The surface that this nanobody covered on its target, a BppU N-terminal domain-containing protein, was a patch of β-strands bordered by loops and a short helical segment. It mixed threonine and isoleucine side chains with exposed, glycine-rich backbone.

Target sequence: MAGLHNVEIIQGSTFTLEIQWKDASDTPISLDGMLINMQIRKSFEDNDTPLIDLSLGNGITYTGDIGGMIITIPANITRNLKQSTAKYDIEITNGDQVINLLRGNVNIIGEITR

Starting nanobody: QVQLVESGGGLVQAGGSLRLSCAASGFTENIIMMYWYRQAPGKEREWVAAIIVADDSTRYADSVKGRFTISRDNAKNTVYLQMNSLKPEDTAVYYCNVEEFSTGPGGENYWGQGTQVTVSA

Here is the predicted structure of the unmutated complex.
């Protein structure tokens, strides 16, 4: 079962999320040789295209710690997201194995300052 | 397009220091990450360090923590790698890499041509 973690994206602000993948004994798990993908989607039917589609080398990078990754979405991209609630997950692919690492809601909220 | 030129490599004795530079042109507001990688002969390319453009926070591979520092000078569009306490194991071609964000799958990664660092015993 994927971990459940809800996040907020503030329109016009840079979004960051830092994660360290660990096993049940709280031991970090190496990301070496693995693919990492994250998608944000509206839960509305007929939406075949994600709002945001991230991967290692596009919005996801290593932190330097074992199992560590950081997710970044720049401000000019978040500015163009409409206020809403969306869903996301993060998948790790190791050969034929696909692991859902984390999932949750994304609450996209408006900026006050203009 | 983003274009990258590395410099500052050379031959140095173990325990010495070098400062690598990567001059960048063609920056867009979608550039989100800047990296240093290295590749030793006969080995796969290895991530070394990253700097997040939005806030200049930095990340390092375990093998270089405490010895290497990534930084940048936005006014000069230059990324640096200060390498201290160099070891023969640090011998490699060093590459800078810049990540341009995309909302779709895959992004643009721009690579320099590399600069050789050789650390002698």
């Amino acid at each position: 079962m994927a971990g459940l973690h809800n996040v907020e994206i503030i329109q016009g602000s840079t979004f960051t999320l830092e994660i360290q993948w660990k096993d049940a004994s709280d031991t970090p798990i190496s990301l070496d040789g693995m693919l990492i993908n994250m998608q944000i989607r509206k839960s509305f039917e007929d939406n075949d295209t994600p709002l945001i589609d991230l991967s290692l080398g596009n919005g996801i990078t290593y932190t330097g710690d074992i199992g560590g990754m950081i997710i970044t979405i720049p401000a000019n991209i978040t500015r163009n997201l409409k206020q809403s609630t969306a869903k996301y997950d993060i998948e790790i692919t190791n050969g034929d194995q696909v692991i859902n690492l984390l999932r949750g809601n994304v609450n996209i909220i408006g900026e006050i300052t203009r | 397009q983003v274009q990258l030129v590395e410099s500052g490599g050379g031959l140095v004795q173990a325990g010495g220091s070098l400062r690598l530079s990567c001059a960048a042109s063609g920056f867009t507001e979608n550039i989100i990450m800047m990296y240093w990688y290295r590749q030793a002969p006969g080995k796969e390319r290895e991530w070394v360090a990253a700097i997040i453009v939005a806030d200049d926070s930095t990340r390092y591979a375990d093998s270089v923590k405490g010895r290497f520092t990534i930084s940048r000078d936005n006014a000069k569009n230059t990324v640096y790698l200060q390498m201290n306490s160099l070891k023969p194991e640090d011998t490699a071609v060093y590459y800078c890499n810049v990540e341009e964000f995309s909302t779709g799958p895959g992004g643009e990664n721009y690579w320099g041509q590399g600069t050789q660092v050789t650390v002698s015993a």

Every structure and outcome here was computed, and none was tested at the bench. Residues are numbered sequentially along each chain, without an antibody numbering scheme. All mutations were in the binder, each mutant being built on and compared with the incumbent, the best design so far.

## Asn109→His

Asn109, in CDR3, hydrogen-bonded to the backbone of target Gly57. Introducing histidine was predicted to tighten binding, and the mutant became the incumbent. His109 kept the bond and also lay against Gly57, suggesting that a flat ring suited this exposed backbone.

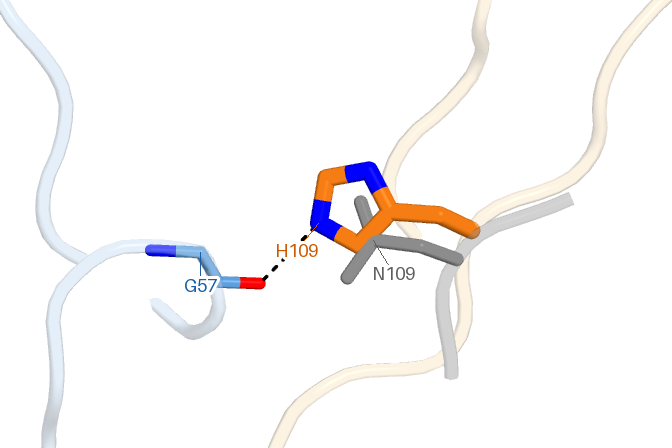
Asn109→His beside target Gly57, with the old side chain gray, the new one orange and the target blue. Here and below, any dashes link polar atoms that lie close in one sampled model; only those that persist from model to model count as bonds in the text.

## Thr103→Pro

Thr103, also in CDR3, only grazed target Ile77 at this stage. Proline strengthened predicted binding and was kept. Pro103 rested on Ile77 and restored a backbone-to-backbone hydrogen bond with target Asp53 seen in the starting design. Its ring may have steadied the loop in a suitable shape.

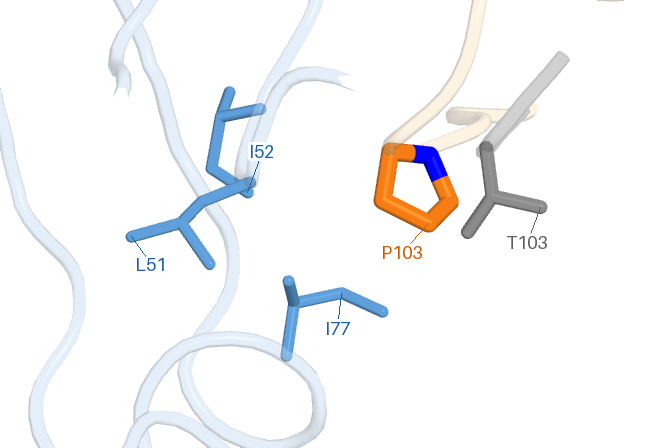
Thr103→Pro with target Leu51, Ile52 and Ile77.

## Phe101→Leu

Phe101 of CDR3 nestled among target Leu54, Gly59, Ile73, Pro74 and Ile77. The leucine mutant's predicted grip was far looser, and it was discarded. No reliable binding arrangement emerged, perhaps because a smaller, branched side chain could not fill this hydrophobic hollow.

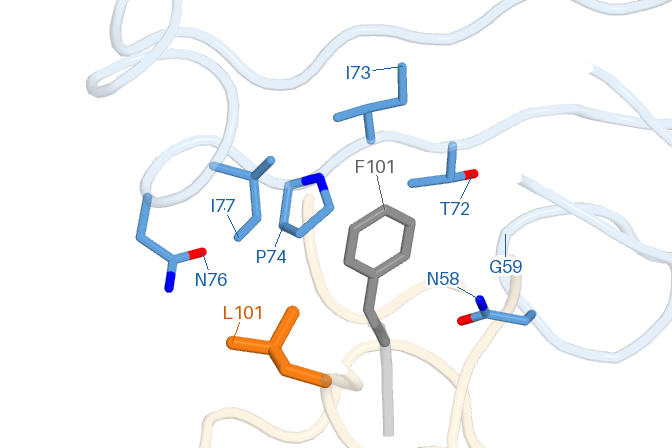
Phe101→Leu overlaid on the incumbent's pose, near target Ile73, Pro74 and Ile77.

## Gly104→Asp/Gly106→Pro

In CDR3, the backbone of Gly104 hydrogen-bonded to target Asn58, which Gly106 merely brushed. Predicted binding by the double mutant trailed the incumbent's by a wide margin. Asp104 found no stable partner, Pro106 still only brushed Asn58, and Pro103 lost its bond to target Asp53. The loop may have needed glycine's flexibility, though neither mutation was tested alone.

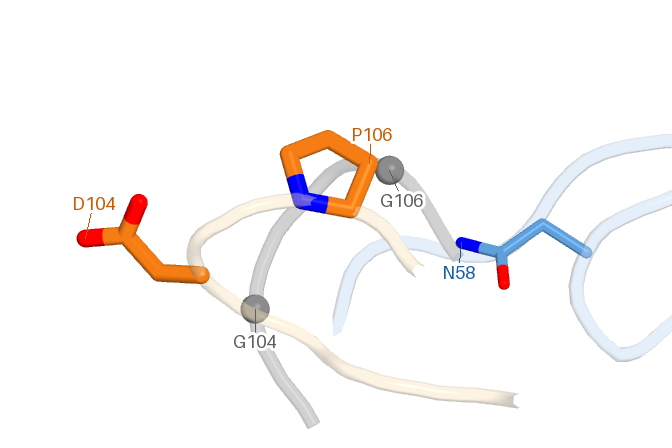
Gly104→Asp/Gly106→Pro near target Asn58, with the incumbent overlaid on the mutant's pose.

## Met33→Phe/Ile52→Leu

Met33 in CDR1 touched target Thr61, while the binder's Ile52 in CDR2 touched target Ile70. The computed verdict was improved binding, and both mutations were carried forward. Phe33 spanned Thr61 and Ile70, and Leu52 shifted to target Thr72. Together they probably covered the strands better.

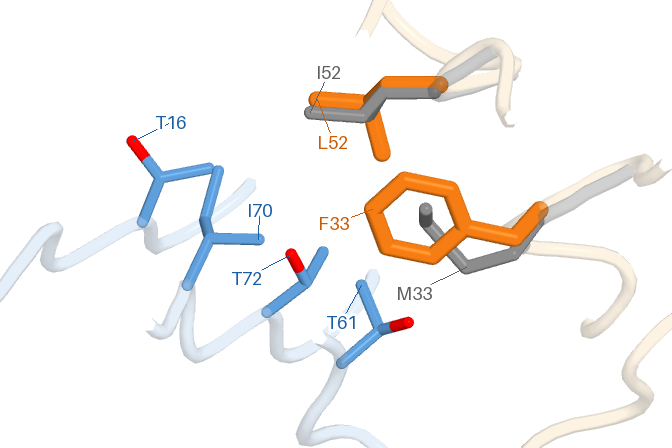
Met33→Phe/Ile52→Leu with target Thr16, Thr61, Ile70 and Thr72.

## Arg59→Met

Arg59 of CDR2 leaned on target Thr63; its initial salt bridge to target Glu18 was no longer evident. Methionine seemed to enhance affinity in the model and joined the incumbent. It preserved the Thr63 contact, while binder Phe33 now reached target Thr72. A smaller, uncharged side chain may have let the neighboring surfaces settle together.

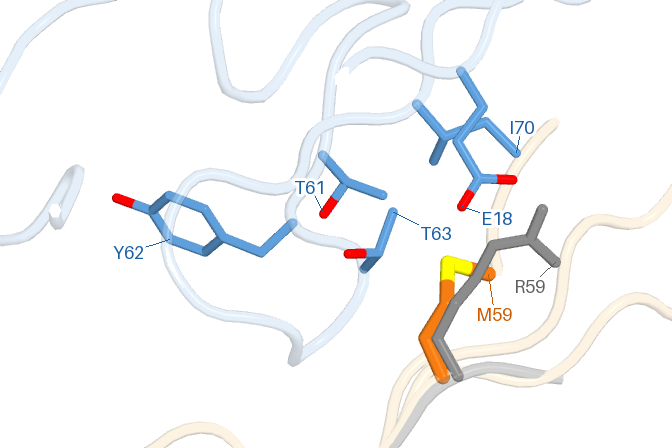
Arg59→Met with target Glu18, Thr63 and Ile70.

## Pro105→Gly

Pro105 in CDR3 sat against target Asp53. Putting glycine there was expected to make binding tighter, so this mutant took over. Gly105 only skimmed target Asp53 and Asn58, and binder Gly104 lost its hydrogen bond to Asn58. The contacts did not explain the gain; relief of loop strain was one possibility.

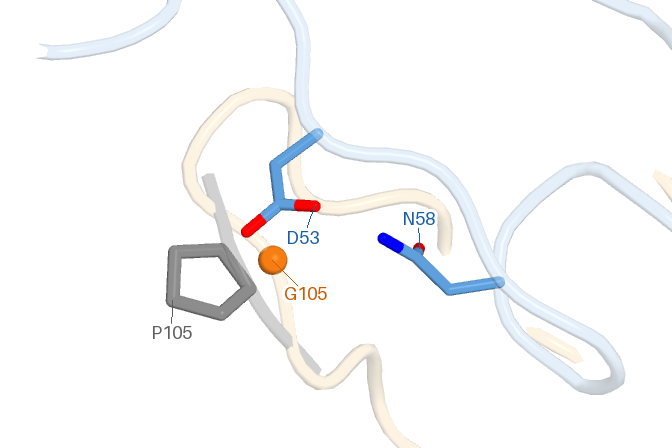
Pro105→Gly beside target Asp53 and Asn58.

## Phe101→Tyr/Ser102→Tyr

Phe101 occupied its hollow, now touching target Asn58 too, and Ser102 bonded to Asn58 through its backbone. The paired tyrosines greatly weakened predicted binding and were dropped. The complex could not be modelled with confidence. A buried hydroxyl at 101 or extra bulk at 102 could have been responsible.

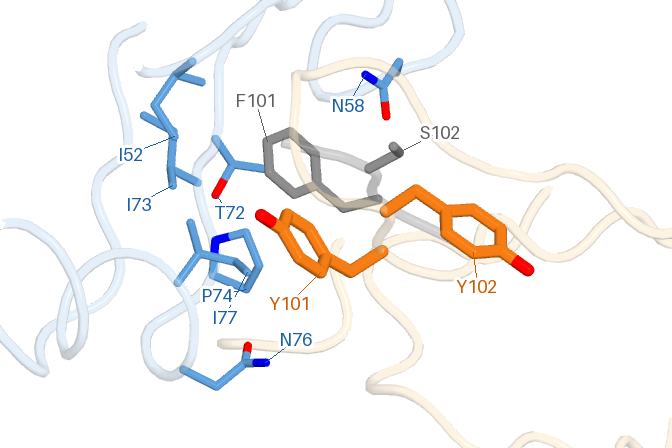
Phe101→Tyr/Ser102→Tyr overlaid on the incumbent's pose, near target Asn58, Pro74 and Ile77.

## Ala54→Leu

The binder's Ala54, in CDR2, touched target Thr14. With leucine, the modelled grip was looser, and alanine stayed. The larger residue still met only Thr14, while binder Ile32 lost contact with target Thr72, as though the added bulk had nudged the surfaces apart.

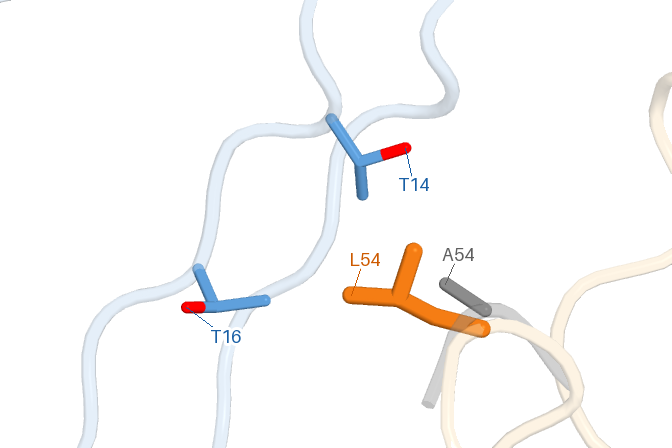
Ala54→Leu beside target Thr14 and Thr16.

## Leu52→Ile/Pro103→Phe

Leu52 contacted target Thr72, and Pro103 engaged target Ile77 and the backbone of Asp53. This mutant's computed binding fell far behind the incumbent's. The restored isoleucine returned to target Ile70, while Phe103 moved onto target Leu51 and Ile52, giving up both of proline's interactions. That trade was a plausible cause, although the mutations were not separated.

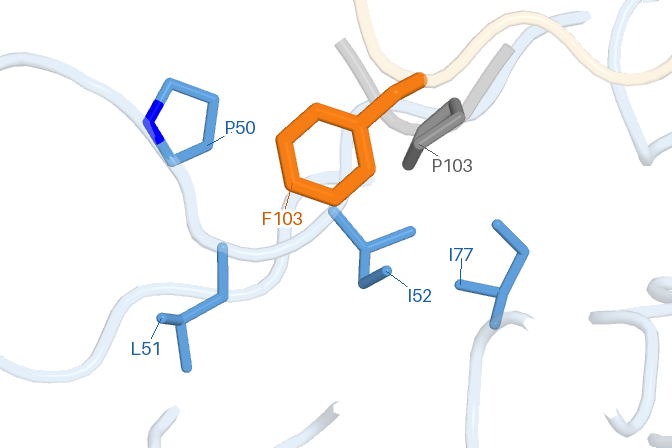
Pro103→Phe with target Leu51, Ile52 and Ile77.

## Phe101→Pro/Gly106→Asp

Phe101 filled the hollow beside target Pro74, whereas Gly106 lightly touched target Gly57 and Asn58. The prediction came down to a sharp deterioration in binding, and the pair was rejected. No dependable pose was found. Losing the aromatic ring might have sufficed, as with leucine, but the aspartate could have contributed.

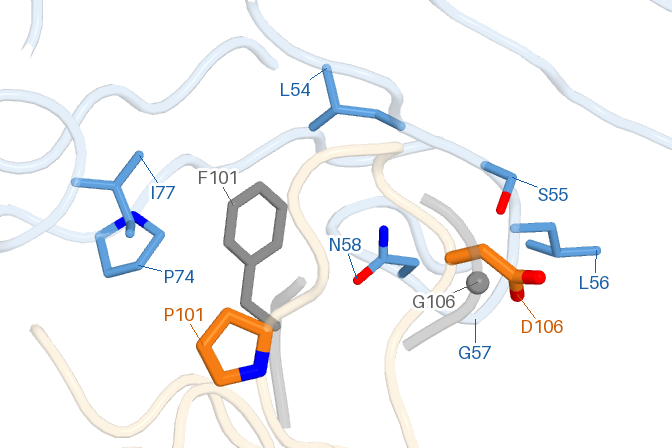
Phe101→Pro/Gly106→Asp overlaid on the incumbent's pose, near target Gly57, Asn58 and Pro74.

## Leu52→Asn/Pro103→Tyr

These mutations again replaced the residues meeting target Thr72 (Leu52) and target Asp53 and Ile77 (Pro103). They appeared to diminish predicted affinity severely and were not kept. The binder's placement became uncertain. Either a polar amide on the strand face or a bulky ring in place of proline might have disrupted the fit.

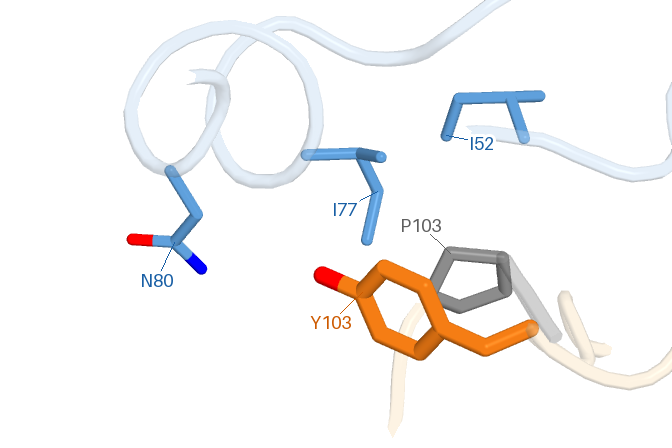
Pro103→Tyr with target Ile52, Ile77 and Asn80.

## Phe33→Met

Phe33 by now stretched across target Gly59, Thr61, Ile70 and Thr72. Returning to methionine was predicted to make binding weaker, so phenylalanine remained. Met33 reached only Thr61. Because Leu52 stayed in place, this reversal showed that the ring contributed in its own right, probably through its breadth.

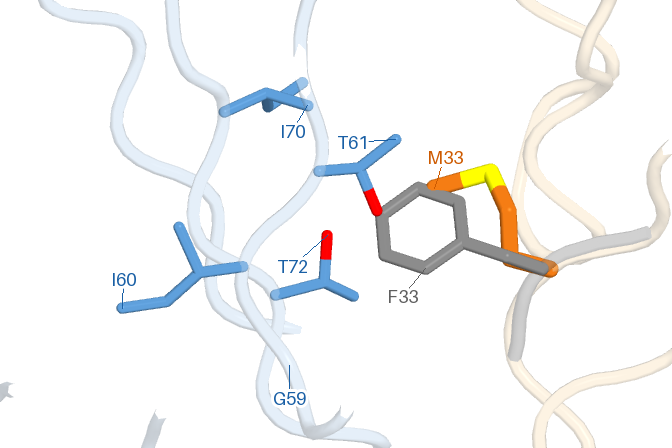
Phe33→Met with target Gly59, Thr61, Ile70 and Thr72.

## Glu99→Leu

Glu99 of CDR3 lay along target Gly57 and Asn58 and hydrogen-bonded to the backbone of Asn58 and Gly59. Leucine weakened computed binding drastically and was discarded. No convincing complex formed in the model, most likely because a hydrocarbon side chain could not satisfy those backbone groups.

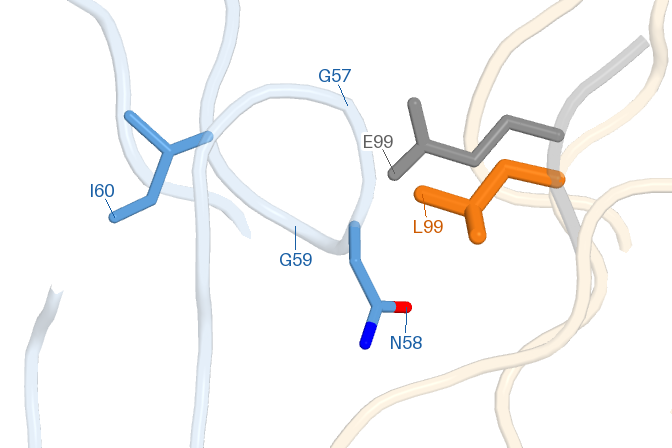
Glu99→Leu beside target Gly57, Asn58 and Gly59.

## Glu99→Lys/Pro103→Glu

Glu99 and Pro103 both bonded to target backbone, at Asn58 and Gly59 and at Asp53 respectively. The mutant's expected grip was much looser, leaving the incumbent in place. Its pose was unresolved. Lysine cannot accept hydrogen bonds as a carboxylate does, and Glu103 would have brought charge near target Asp53; either could have mattered.

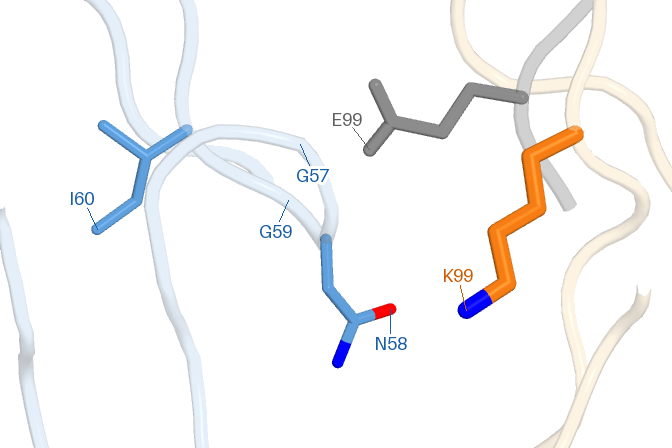
Glu99→Lys overlaid on the incumbent's pose, beside target Gly57, Asn58 and Gly59.

## Met59→Arg

Met59 rested on target Thr63. Predicted binding with arginine fell short of the incumbent's, and methionine was retained. Arg59 kept Thr63 and formed a salt bridge with target Glu18, but binder Ile32 and Phe33 both lost target Thr72, and Phe33 also lost Ile70. The ion pair apparently did not repay the lost packing.

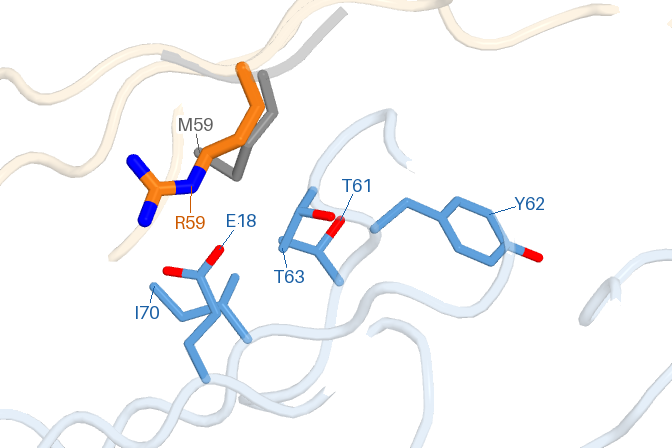
Met59→Arg with target Glu18, Thr63 and Ile70.

## His109→Asn

His109 both covered target Gly57 and hydrogen-bonded to its backbone. In the model, the upshot of restoring asparagine was much poorer binding, so histidine stayed. The hydrogen bond survived but the packing did not. This again pointed to the ring, although so small a contact change hardly explained the size of the drop.

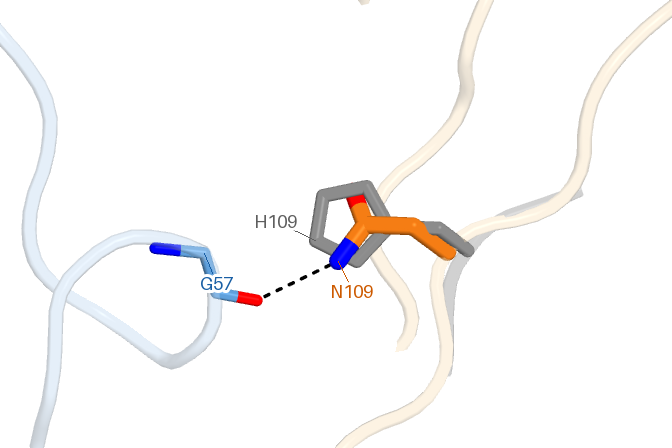
His109→Asn beside target Gly57.

## Gly105→Lys

Gly105 made only glancing contact with target Asp53 and Asn58. Lysine seemed to cut modelled affinity steeply and was rejected. Despite the nearby aspartate, no trustworthy pose emerged. Since glycine had also beaten proline, this position may have needed minimal bulk or an unusually free backbone.

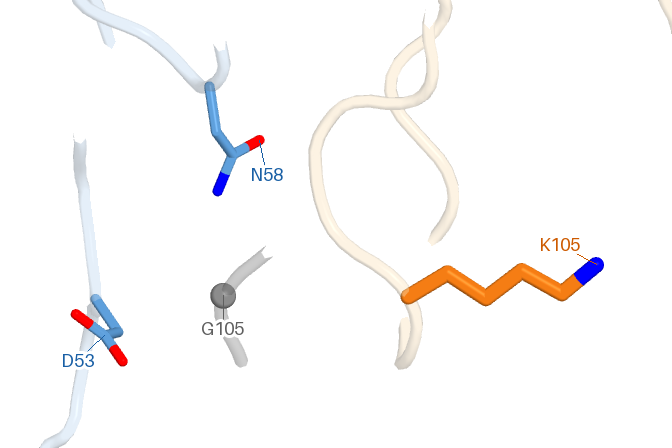
Gly105→Lys overlaid on the incumbent's pose, beside target Asp53 and Asn58.

## What the target wanted

The best design overall was the incumbent established by Pro105→Gly, carrying Met33→Phe/Ile52→Leu/Arg59→Met/Thr103→Pro/Pro105→Gly/Asn109→His. Its interface was modelled confidently, and its predicted binding was far better than the starting nanobody's.

Final nanobody: QVQLVESGGGLVQAGGSLRLSCAASGFTENIIFMYWYRQAPGKEREWVAAILVADDSTMYADSVKGRFTISRDNAKNTVYLQMNSLKPEDTAVYYCNVEEFSPGGGGEHYWGQGTQVTVSA

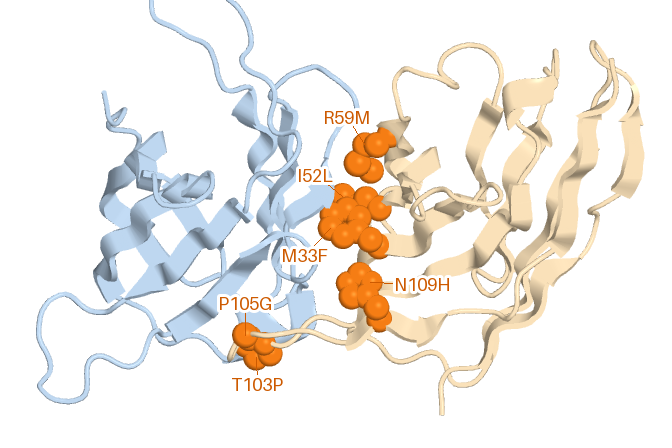
The final complex, with the target pale blue, the binder pale orange and side chains that differ from the start as orange spheres.

In CDR3, the predictions favored Phe101 in the hydrophobic hollow by target Ile73, Pro74 and Ile77, with compact Pro103 meeting Ile77 and the Asp53 backbone. The target's Gly57–Gly59 loop called for backbone hydrogen-bond partners: the carboxylate of Glu99 and the ring of His109.

Across the target's strands, they favored uncharged packing: broad Phe33 over Thr61, Ile70 and Thr72, Met59 on Thr63, and small Ala54 at Thr14. Leu52 accompanied a gain but was never tested alone.

The predictions argued against replacing Phe101 or Glu99, enlarging Ala54, or trading packing for a salt bridge at binder position 59. They also favored glycine at binder position 105 and, on evidence from double mutants only, keeping Gly104 and Gly106 and avoiding aromatic or acidic side chains at 103.